The target is an HMA (heavy-metal-associated) domain-containing protein from Micrococcaceae. The site lies across the face of its beta strands and runs onto the neighbouring loops, the C-terminal stretch and the edge of a helix. The binder is a 120-residue nanobody, numbered sequentially along its chain.

Target sequence: MTTHASPASLAAPADDRQDWQTRVLSVPGLDGAAPIGGGCCAIAADDAVREELESWPGITVENIDSAAEIVTVRLQRGESGRLADAVEAVRDLGFPGAGATTL

Starting nanobody: QVQLQESGGGLVQPGGSLRLSCAASGSISSIIVLGWYRQAPGKQREQVATIYGTSYTEYADSVKGRFTISRDNAKNTVYLQMNSLKPEDTAVYYCNAERLGGGDYAETSWGQGTQVTVSS

Modelled complex:
């Protein structure tokens, strides 16, 4: 797990419509969630979720709306199968109701 | 399933403005993706503007800075404010809503469309 802010702002996509698609995750329990990790090493829930999702190749977090309990991500084309694995990791982080959908 | 009805389309001169409205038959407070799409004759339907959750928005490059999407949960309505209209904005505009269902399932609704024509 990386220990610093996501480098998503440093990676400029060449063409949004060709290389990336937007996906939405529901993360029930995110609003008002306690820090993750416990003790001296805990980090804010939003930060933990962002770090987890951005540890996966081809996933960039565009926005976290804690009040609506959703996370909007950009998913690099060809990485759609990895989103399900990343969502499972978010569930293991402490959000068992997390899920993703696409239209 | 929520039913959507667009209104506010019409004929407008280049440089003009229109505000489209999309009225929902049910509460939109649980709907997490609301958007506007358009289809010009002979072209594929394309995303114009989308609002995710309460405030995060995404716009097609061709409309950035000119169009603004918003939602009003109390009125069960989503809006598209279109400024500085150009002839290439001529299309049928469709409202779209997506609500997460159980088990990661998305429930999608489309309106019937409203015509926008930008012509002198």
């Amino acid at each position: 797990m990386t220990t610093h802010a996501s480098p998503a702002s440093l990676a400029a996509p060449a063409d949004d419509r060709q290389d990336w698609q937007t996906r939405v995750l529901s993360v029930p329990g995110l609003d008002g969630a306690a820090p993750i990790g416990g003790g001296c090493c805990a980090i804010a829930a939003d930060d933990a979720v962002r770090e987890e999702l951005e540890s996966w190749p081809g996933i960039t977090v565009e926005n976290i709306d804690s009040a609506a309990e959703i996370v909007t991500v950009r998913l690099q084309r060809g990485e759609s199968g990895r989103l399900a694995d990343a969502v499972e990791a978010v569930r293991d982080l402490g959000f068992p109701g997390a899920g993703a959908t696409t239209l | 399933q929520v039913q959507l009805q667009e209104s506010g389309g019409g004929l407008v001169q280049p440089g003009g403005s229109l505000r489209l409205s999309c009225a929902a038959s049910g509460s939109i407070s649980s709907i997490i993706v609301l958007g506007w799409y358009r289809q010009a004759p002979g072209k594929q339907r394309e995303q114009v503007a989308t609002i995710y959750g309460t405030s995060y928005t995404e716009y097609a490059d061709s409309v950035k800075g000119r169009f603004t999407i918003s939602r009003d949960n109390a009125k069960n309505t989503v809006y598209l404010q279109m400024n500085s209209l150009k002839p290439e904005d001529t299309a049928v505009y469709y409202c779209n809503a997506e609500r997460l269902g159980g088990g990661d399932y998305a429930e999608t609704s489309w309106g019937q469309g409203t015509q926008v024509t930008v012509s002198s």

Every structure and binding outcome here is computed, and none rests on a measurement. Each variant makes its swaps in the working design, the best nanobody so far, and is compared with it.

At the start, the nanobody's CDR2 lies against the target's strands, with CDR1 alongside at the target's Ile70. CDR3 reaches toward the target's C-terminal stretch and its helical Arg91.

The first variant combines Val33Tyr in CDR1 with Thr54Tyr in CDR2. Val33 only grazes the target's Val24, while Thr54 rests on the target's Asp65 and hydrogen-bonds to it through both backbone and side chain. The pair is predicted to be a large loss for binding. No dependable pose emerges. Either ring could crowd the interface, and tyrosine cannot put its hydroxyl where threonine does. The working design stays.

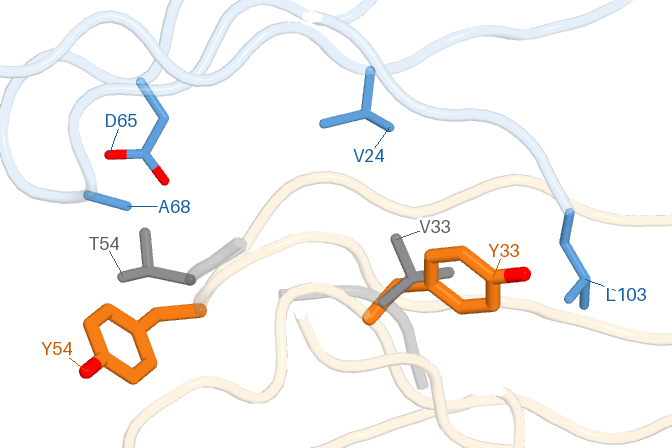
Val33Tyr and Thr54Tyr laid onto the earlier pose near the target's Val24 and Asp65, with old side chains gray, new ones orange and target residues blue. In every panel, a dashed line is a polar contact in that particular model; the text counts only contacts that most of the models share.

Next come Tyr52Phe and Thr108Tyr. Tyr52, in CDR2, lies across the target's Thr22, Val24 and Thr72, and Thr108, in CDR3, brushes the target's Leu103. If these swaps are made, binding is likely to be poorer. The model cannot place the variant with confidence. Phenylalanine keeps the ring and drops a hydroxyl that might suit the threonine-lined surface, but the added bulk at 108 could equally be responsible.

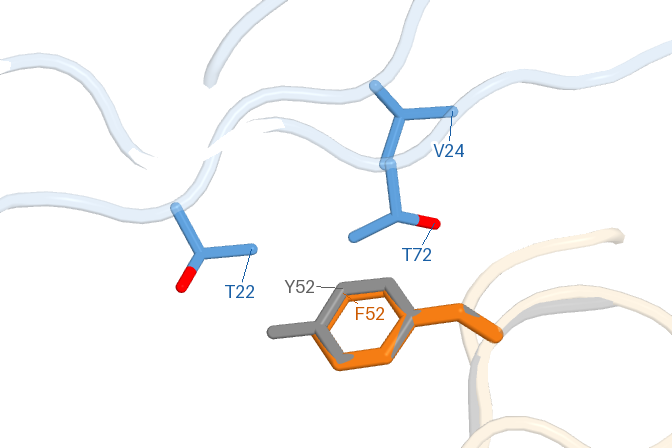
Tyr52Phe laid onto the earlier pose by the target's Thr22, Val24 and Thr72.

Ile32Val shortens a CDR1 side chain that sits on the target's Ile70. It comes with Gly53Trp, at a CDR2 glycine just within reach of the target's Asp65, Ala68 and Ile70. Relative to the working design, the combination is likely detrimental to binding. Its pose is uncertain. An indole in place of a hydrogen is much the larger change, and it may hold CDR2 off the surface.

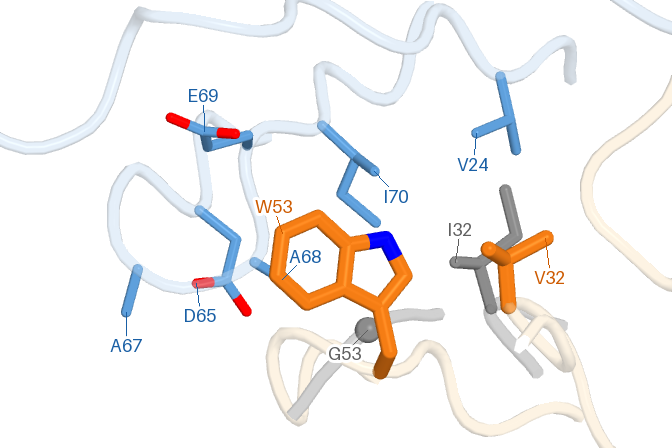
Ile32Val and Gly53Trp laid onto the earlier pose near the target's Asp65, Ala68 and Ile70.

The following variant pairs Ile32Ser with Gly103Asn. Ile32 again starts against the target's Ile70, and Gly103, in CDR3, has no lasting contact. Together they are a large predicted gain for binding. The pose shifts, Ser32 barely reaches Ile70, and Asn103 makes a backbone-to-backbone hydrogen bond with the target's Gly97. The binder's Leu100 picks up the target's Val24, and its Asp104 bonds to the backbone of the target's Ala100, while its Glu58 loses a salt bridge to the target's Arg74. Better seating of CDR3 along the C-terminal stretch is a plausible reason, though either swap could enable it. Both are carried forward.

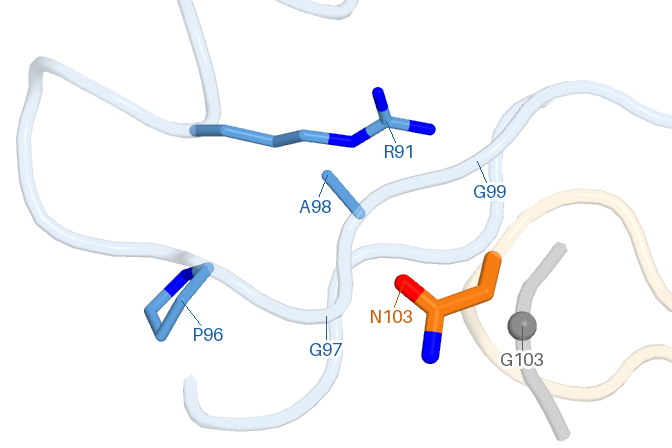
Gly103Asn near the target's Pro96, Gly97 and Ala98, with the earlier binder laid onto the variant's pose.

Thr54Asp and Asp104Glu are tried together. Thr54 hydrogen-bonds to the target's Asp65, and Asp104 has a salt bridge to the target's Arg91 as well as its bond to Ala100. With these swaps, binding is likely to be much poorer. The pose moves, and Asp54 keeps its backbone bond but brings a negative charge close to Asp65. Glu104 merely rests on the target's Gly99 and Ala100. Replacing a hydrogen-bond donor with a repelling carboxylate is the clearest likely cost. Neither swap is kept.

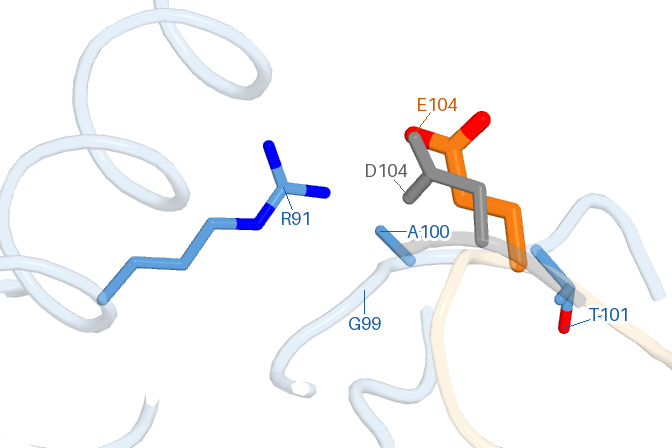
Asp104Glu beside the target's Arg91, Gly99 and Ala100.

Asn103Pro and Asp104Thr change adjacent CDR3 residues, the first bonded to the target's Gly97 and the second to its Arg91 and Ala100. They are likely detrimental to binding compared with the working design. Pro103 touches Gly97 without the hydrogen bond, and Thr104 finds no steady partner. Proline has no backbone NH and restricts the loop's shape, which may prevent the main chains from pairing.

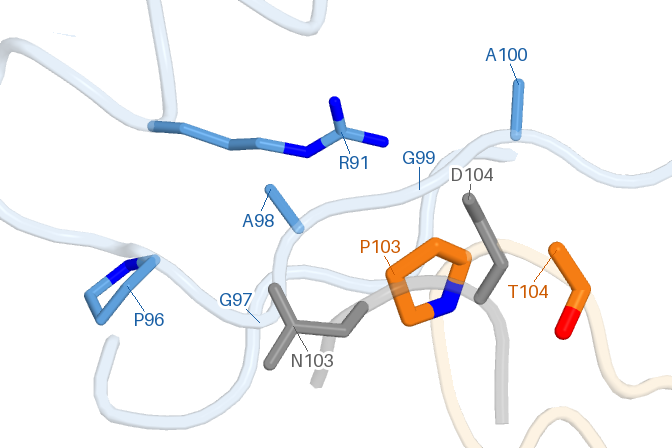
Asn103Pro and Asp104Thr near the target's Arg91, Gly97 and Ala100.

Thr54Ala removes the hydroxyl that bonds to the target's Asp65, and Leu100Phe enlarges a CDR3 residue lying on the target's Val24 and Thr101. The pair is a predicted loss for binding. Ala54 retains only the backbone bond. Phe100 spreads onto the target's Ser26 and Ile70 too, and the binder's Ser32 settles against Ile70. The broader packing may fail to repay the lost hydrogen bond, or the ring may itself fit less well.

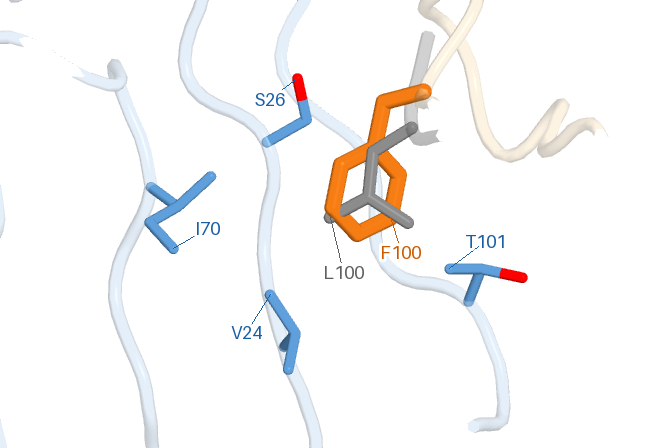
Leu100Phe among the target's Val24, Ser26, Ile70 and Thr101.

The next swaps, both in CDR2, are Tyr56Met and Glu58Leu. Tyr56 covers the target's Glu62, Asn63 and Thr72, and Glu58 hydrogen-bonds to the target's Thr22. If both are made, binding is likely to be far poorer. No reliable complex is modelled. This part of the sheet is polar, and purely hydrophobic replacements would probably shield its groups from water without offering them partners.

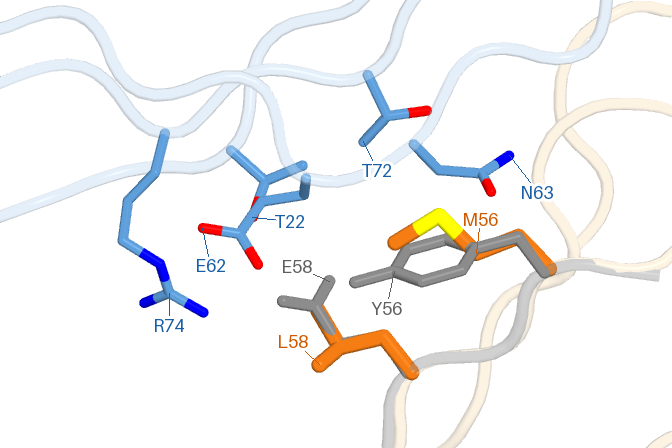
Tyr56Met and Glu58Leu laid onto the earlier pose by the target's Thr22, Glu62, Asn63 and Thr72.

Gly53Asp and Gly101Ser give side chains to glycines. Gly53 skims the target's Asp65, Ala68 and Ile70, and Gly101, in CDR3, skims its Ser26. Against the working design, this is likely very detrimental to binding. The nanobody has no settled placement. Position 53 may lack room, with the charge of Asp65 an added obstacle, and either loop may need a backbone shape that glycine adopts most easily.

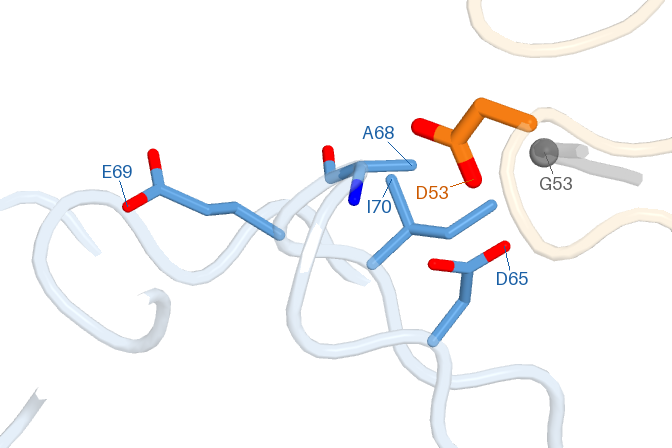
Gly53Asp laid onto the earlier pose near the target's Asp65, Ala68, Glu69 and Ile70.

Gly53Tyr is then paired with Ser55Leu. Both original residues sit in the CDR2 turn, in light contact with the target's Asp65. The swaps are predicted to be a large loss for binding, and the pose is again unresolved. Extra bulk may keep the turn from approaching Asp65, so light contact need not mean spare room.

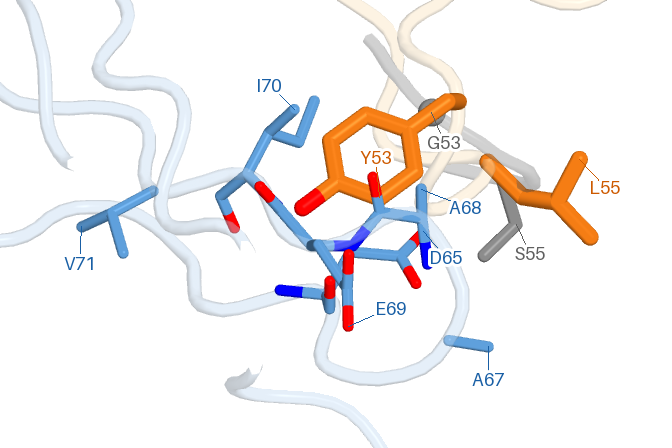
Gly53Tyr and Ser55Leu laid onto the earlier pose by the target's Asp65, Ala68 and Ile70.

Glu98Asn and Gly102Ile both fall in CDR3. Glu98 leans on the target's Leu103, and Gly102 passes lightly over the target's Ser26, Pro28 and Gly97. With the two swaps, binding is likely to be better. Asn98 still meets Leu103, while Ile102 packs against Pro28 and Gly97. The binder's Val33 now reaches Leu103 too, and the backbone of its Gly101 bonds to Ser26, although Asp104 loses its salt bridge to the target's Arg91. A branched hydrocarbon suits a proline ring, and removing a charge beside a leucine may also help. This becomes the working design.

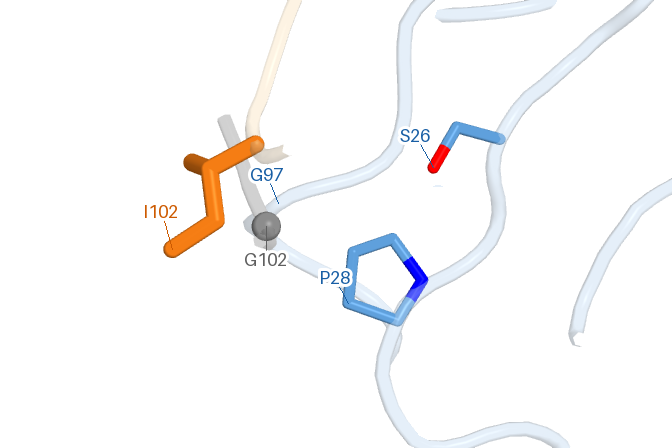
Gly102Ile beside the target's Ser26, Pro28 and Gly97.

Tyr52Trp enlarges the ring lying on the target's Thr22, Val24 and Thr72, and Ala106Asn changes a CDR3 residue that just touches the target's Thr101. The variant is likely, relative to the working design, to be strongly detrimental to binding. It yields no trustworthy pose. The indole may fit the sheet poorly, or an amide may be unwelcome at 106.

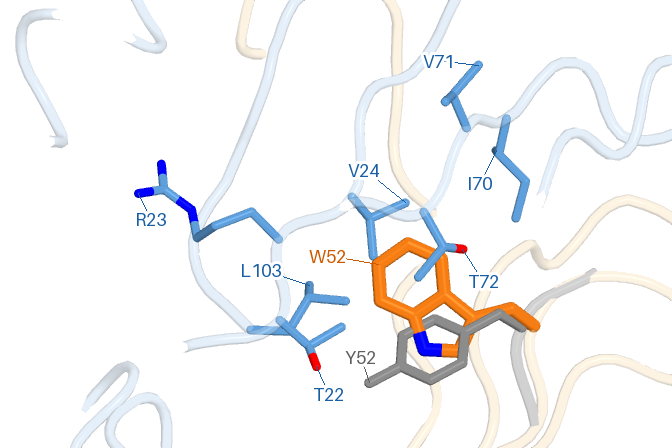
Tyr52Trp laid onto the earlier pose near the target's Thr22, Val24 and Thr72.

Tyr56Trp comes with Leu100Tyr. Tyr56 hydrogen-bonds to the target's Glu62 while covering Glu62, Asn63 and Thr72, and Leu100 sits on the target's Val24, Ser26 and Thr101. The pair is a large predicted loss for binding. Trp56 covers the same residues but drops the hydrogen bond. Tyr100 keeps Val24 and Thr101, and trades Ser26 for the target's Leu103. The missing hydroxyl at Glu62 is a likely cost, and position 100 may also disfavor rings.

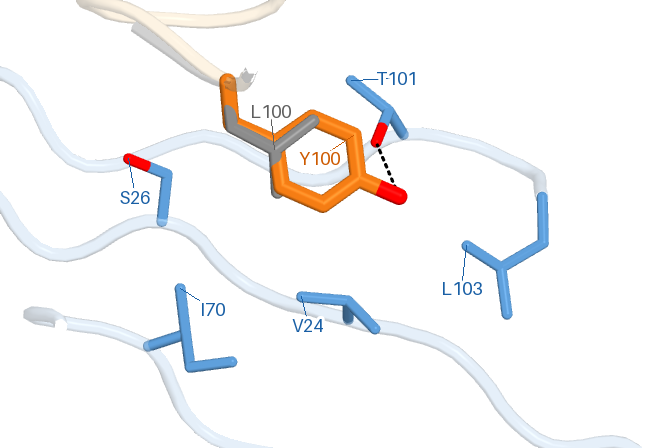
Leu100Tyr among the target's Val24, Ser26, Thr101 and Leu103.

Gly53Met and Glu58Gln follow. Gly53 lies close to the target's Asp65, Ala68 and Ile70, and Glu58 both touches and hydrogen-bonds to the target's Thr22. If these are made, binding is likely to be much poorer. The model offers no firm pose. Glutamine could in principle keep the hydrogen bond, so suspicion falls more on position 53, where even a flexible side chain may not fit.

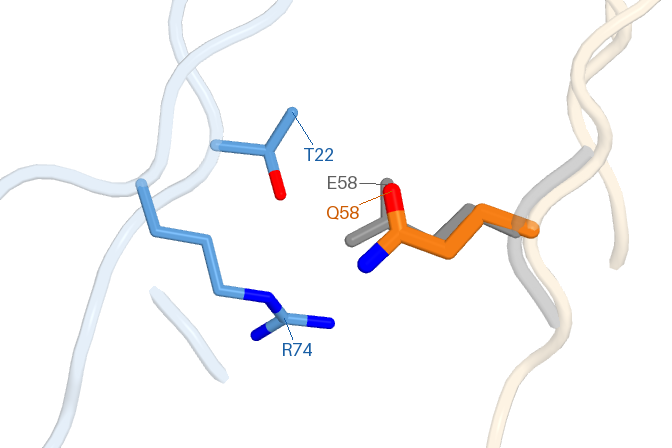
Glu58Gln laid onto the earlier pose by the target's Thr22 and Arg74.

Asp104Gly removes the side chain from a residue bonded to the backbone of the target's Ala100, and Ala106Val enlarges one at the fringe of the target's Thr101. Compared with the working design, they are likely beneficial for binding. Gly104 skims the target from Gly99 to Thr102, and Val106 packs on Thr101 and Leu103. The binder's Ser32 regains the target's Ile70, while Val33 and Leu100 leave the target's Val24 and Tyr52 leaves its Thr72. Valine plausibly fills a nonpolar gap, and glycine may let the loop lie flat while shedding a charge that no longer has a salt-bridge partner. Both swaps join the working design.

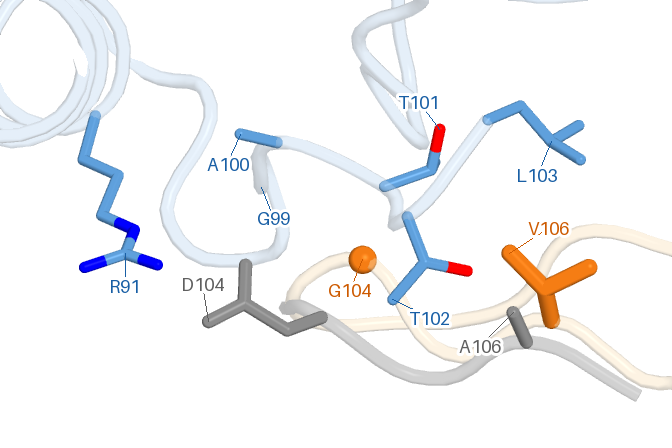
Asp104Gly and Ala106Val along the target's Gly99 to Leu103, with its Arg91 also drawn.

Asn98Glu and Asn103Gly restore starting residues. Asn98 rests on the target's Leu103, and Asn103 pairs its backbone with the target's Gly97. The reversal is predicted to be a large loss for binding. Both contacts survive, and only the packing of the binder's Glu58 on the target's Thr22 disappears, so the contacts explain little. Adjacent glycines at 103 and 104 may leave CDR3 too flexible, or the restored charge may be unfavorable. The asparagines stay.

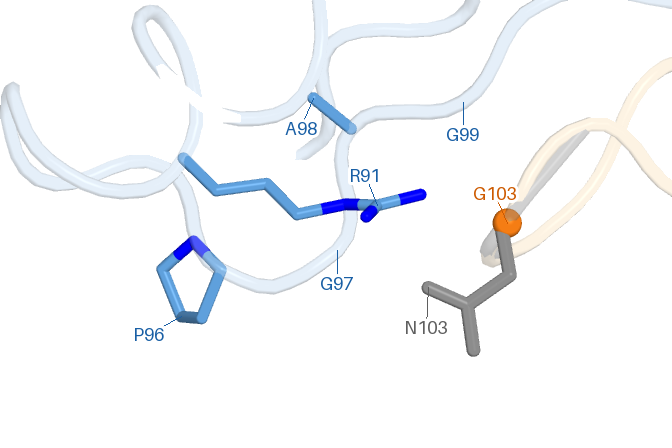
Asn103Gly near the target's Pro96, Gly97 and Ala98.

Thr54Tyr is now combined with Gly104Lys. Thr54 holds the target's Asp65 by backbone and side chain, and Gly104 runs lightly along the target's Gly99 to Thr102. With these swaps, binding is likely to be far poorer. Tyr54 keeps only the backbone bond and lies on the target's Ala67 and Ala68, while Lys104 scarcely engages. The binder's Tyr52 and Leu100 recover the target's Thr72 and Val24 respectively, but its Ser32 leaves the target's Ile70 and its Val106 leaves the target's Leu103. As with the other replacements of Thr54, losing the side-chain bond is a probable cost.

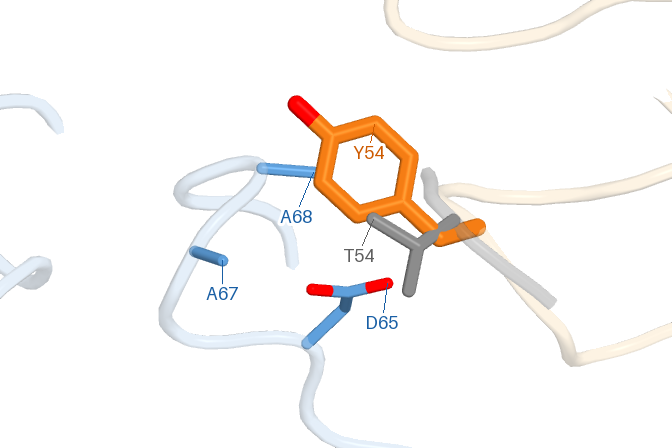
Thr54Tyr beside the target's Asp65, Ala67 and Ala68.

Ser32Tyr and Asn103Val alter residues that respectively touch the target's Ile70 and bond to its Gly97. Relative to the working design, they are likely very detrimental to binding. The pose shifts, with Tyr32 on the target's Ala68 and Ile70 and Val103 only grazing the target's Ala100. The Gly97 bond is gone. The binder's Leu100 regains the target's Val24, but Glu58 no longer packs on the target's Thr22, nor Val106 on its Leu103. The large ring may tilt the nanobody, or branched valine may disturb the CDR3 backbone.

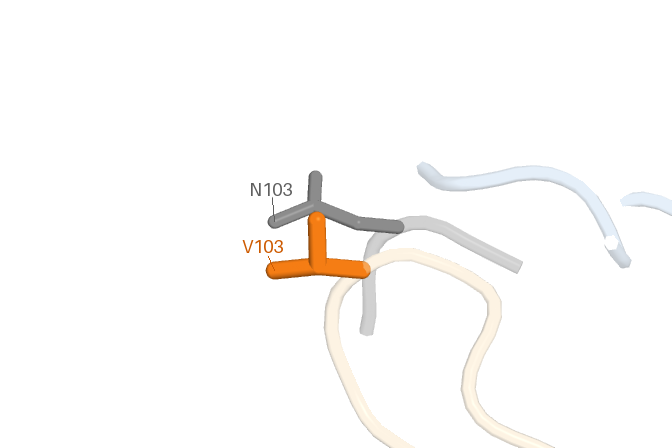
Asn103Val, with the earlier binder laid onto the variant's pose and no target residue near enough to draw.

The best design overall therefore carries Ile32Ser, Glu98Asn, Gly102Ile, Gly103Asn, Asp104Gly and Ala106Val. It is predicted to bind far better than the starting nanobody, and its interface is modelled with confidence.

Final nanobody: QVQLQESGGGLVQPGGSLRLSCAASGSISSISVLGWYRQAPGKQREQVATIYGTSYTEYADSVKGRFTISRDNAKNTVYLQMNSLKPEDTAVYYCNANRLGINGYVETSWGQGTQVTVSS

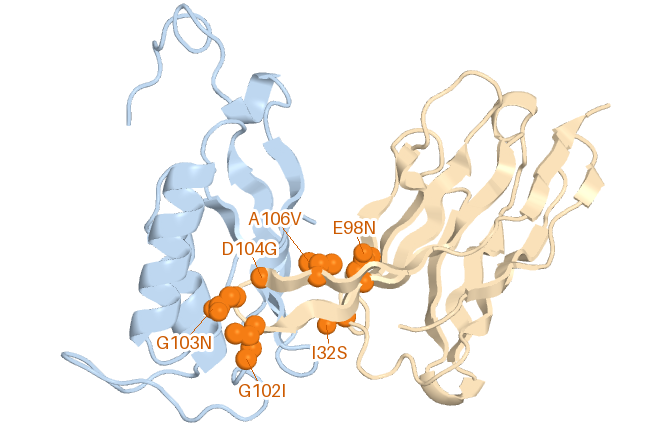
The whole final complex, with the target pale blue, the binder pale orange and the side chains that differ from the start as orange spheres.

Because the swaps came in pairs, each preference is an inference. On the target's strands, the predictions favor the original CDR2: Tyr52 over the target's Thr22 and Val24, a small hydroxyl at 54 for its Asp65, Tyr56 for its Glu62, and Glu58 for its Thr22. They favor glycine at binder position 53, serine at 32 beside the target's Ile70, and Val33 against its Leu103.

In CDR3, the predictions favor aliphatic packing, with Leu100 on the target's Ser26 and Thr101, Ile102 on its Pro28, and Val106 on its Thr101 and Leu103. Backbone bonds from the binder's Gly101 and Asn103 reach the target's Ser26 and Gly97, with neutral Asn98 and Gly104 completing the loop. The starting salt bridges to the target's Arg74 and Arg91 appear dispensable. The models argue against bulk in the CDR2 turn, negative charge beside the target's Asp65, rings at binder position 100, and swaps that trade hydrogen bonds to Asp65, Glu62 or Gly97 for packing alone.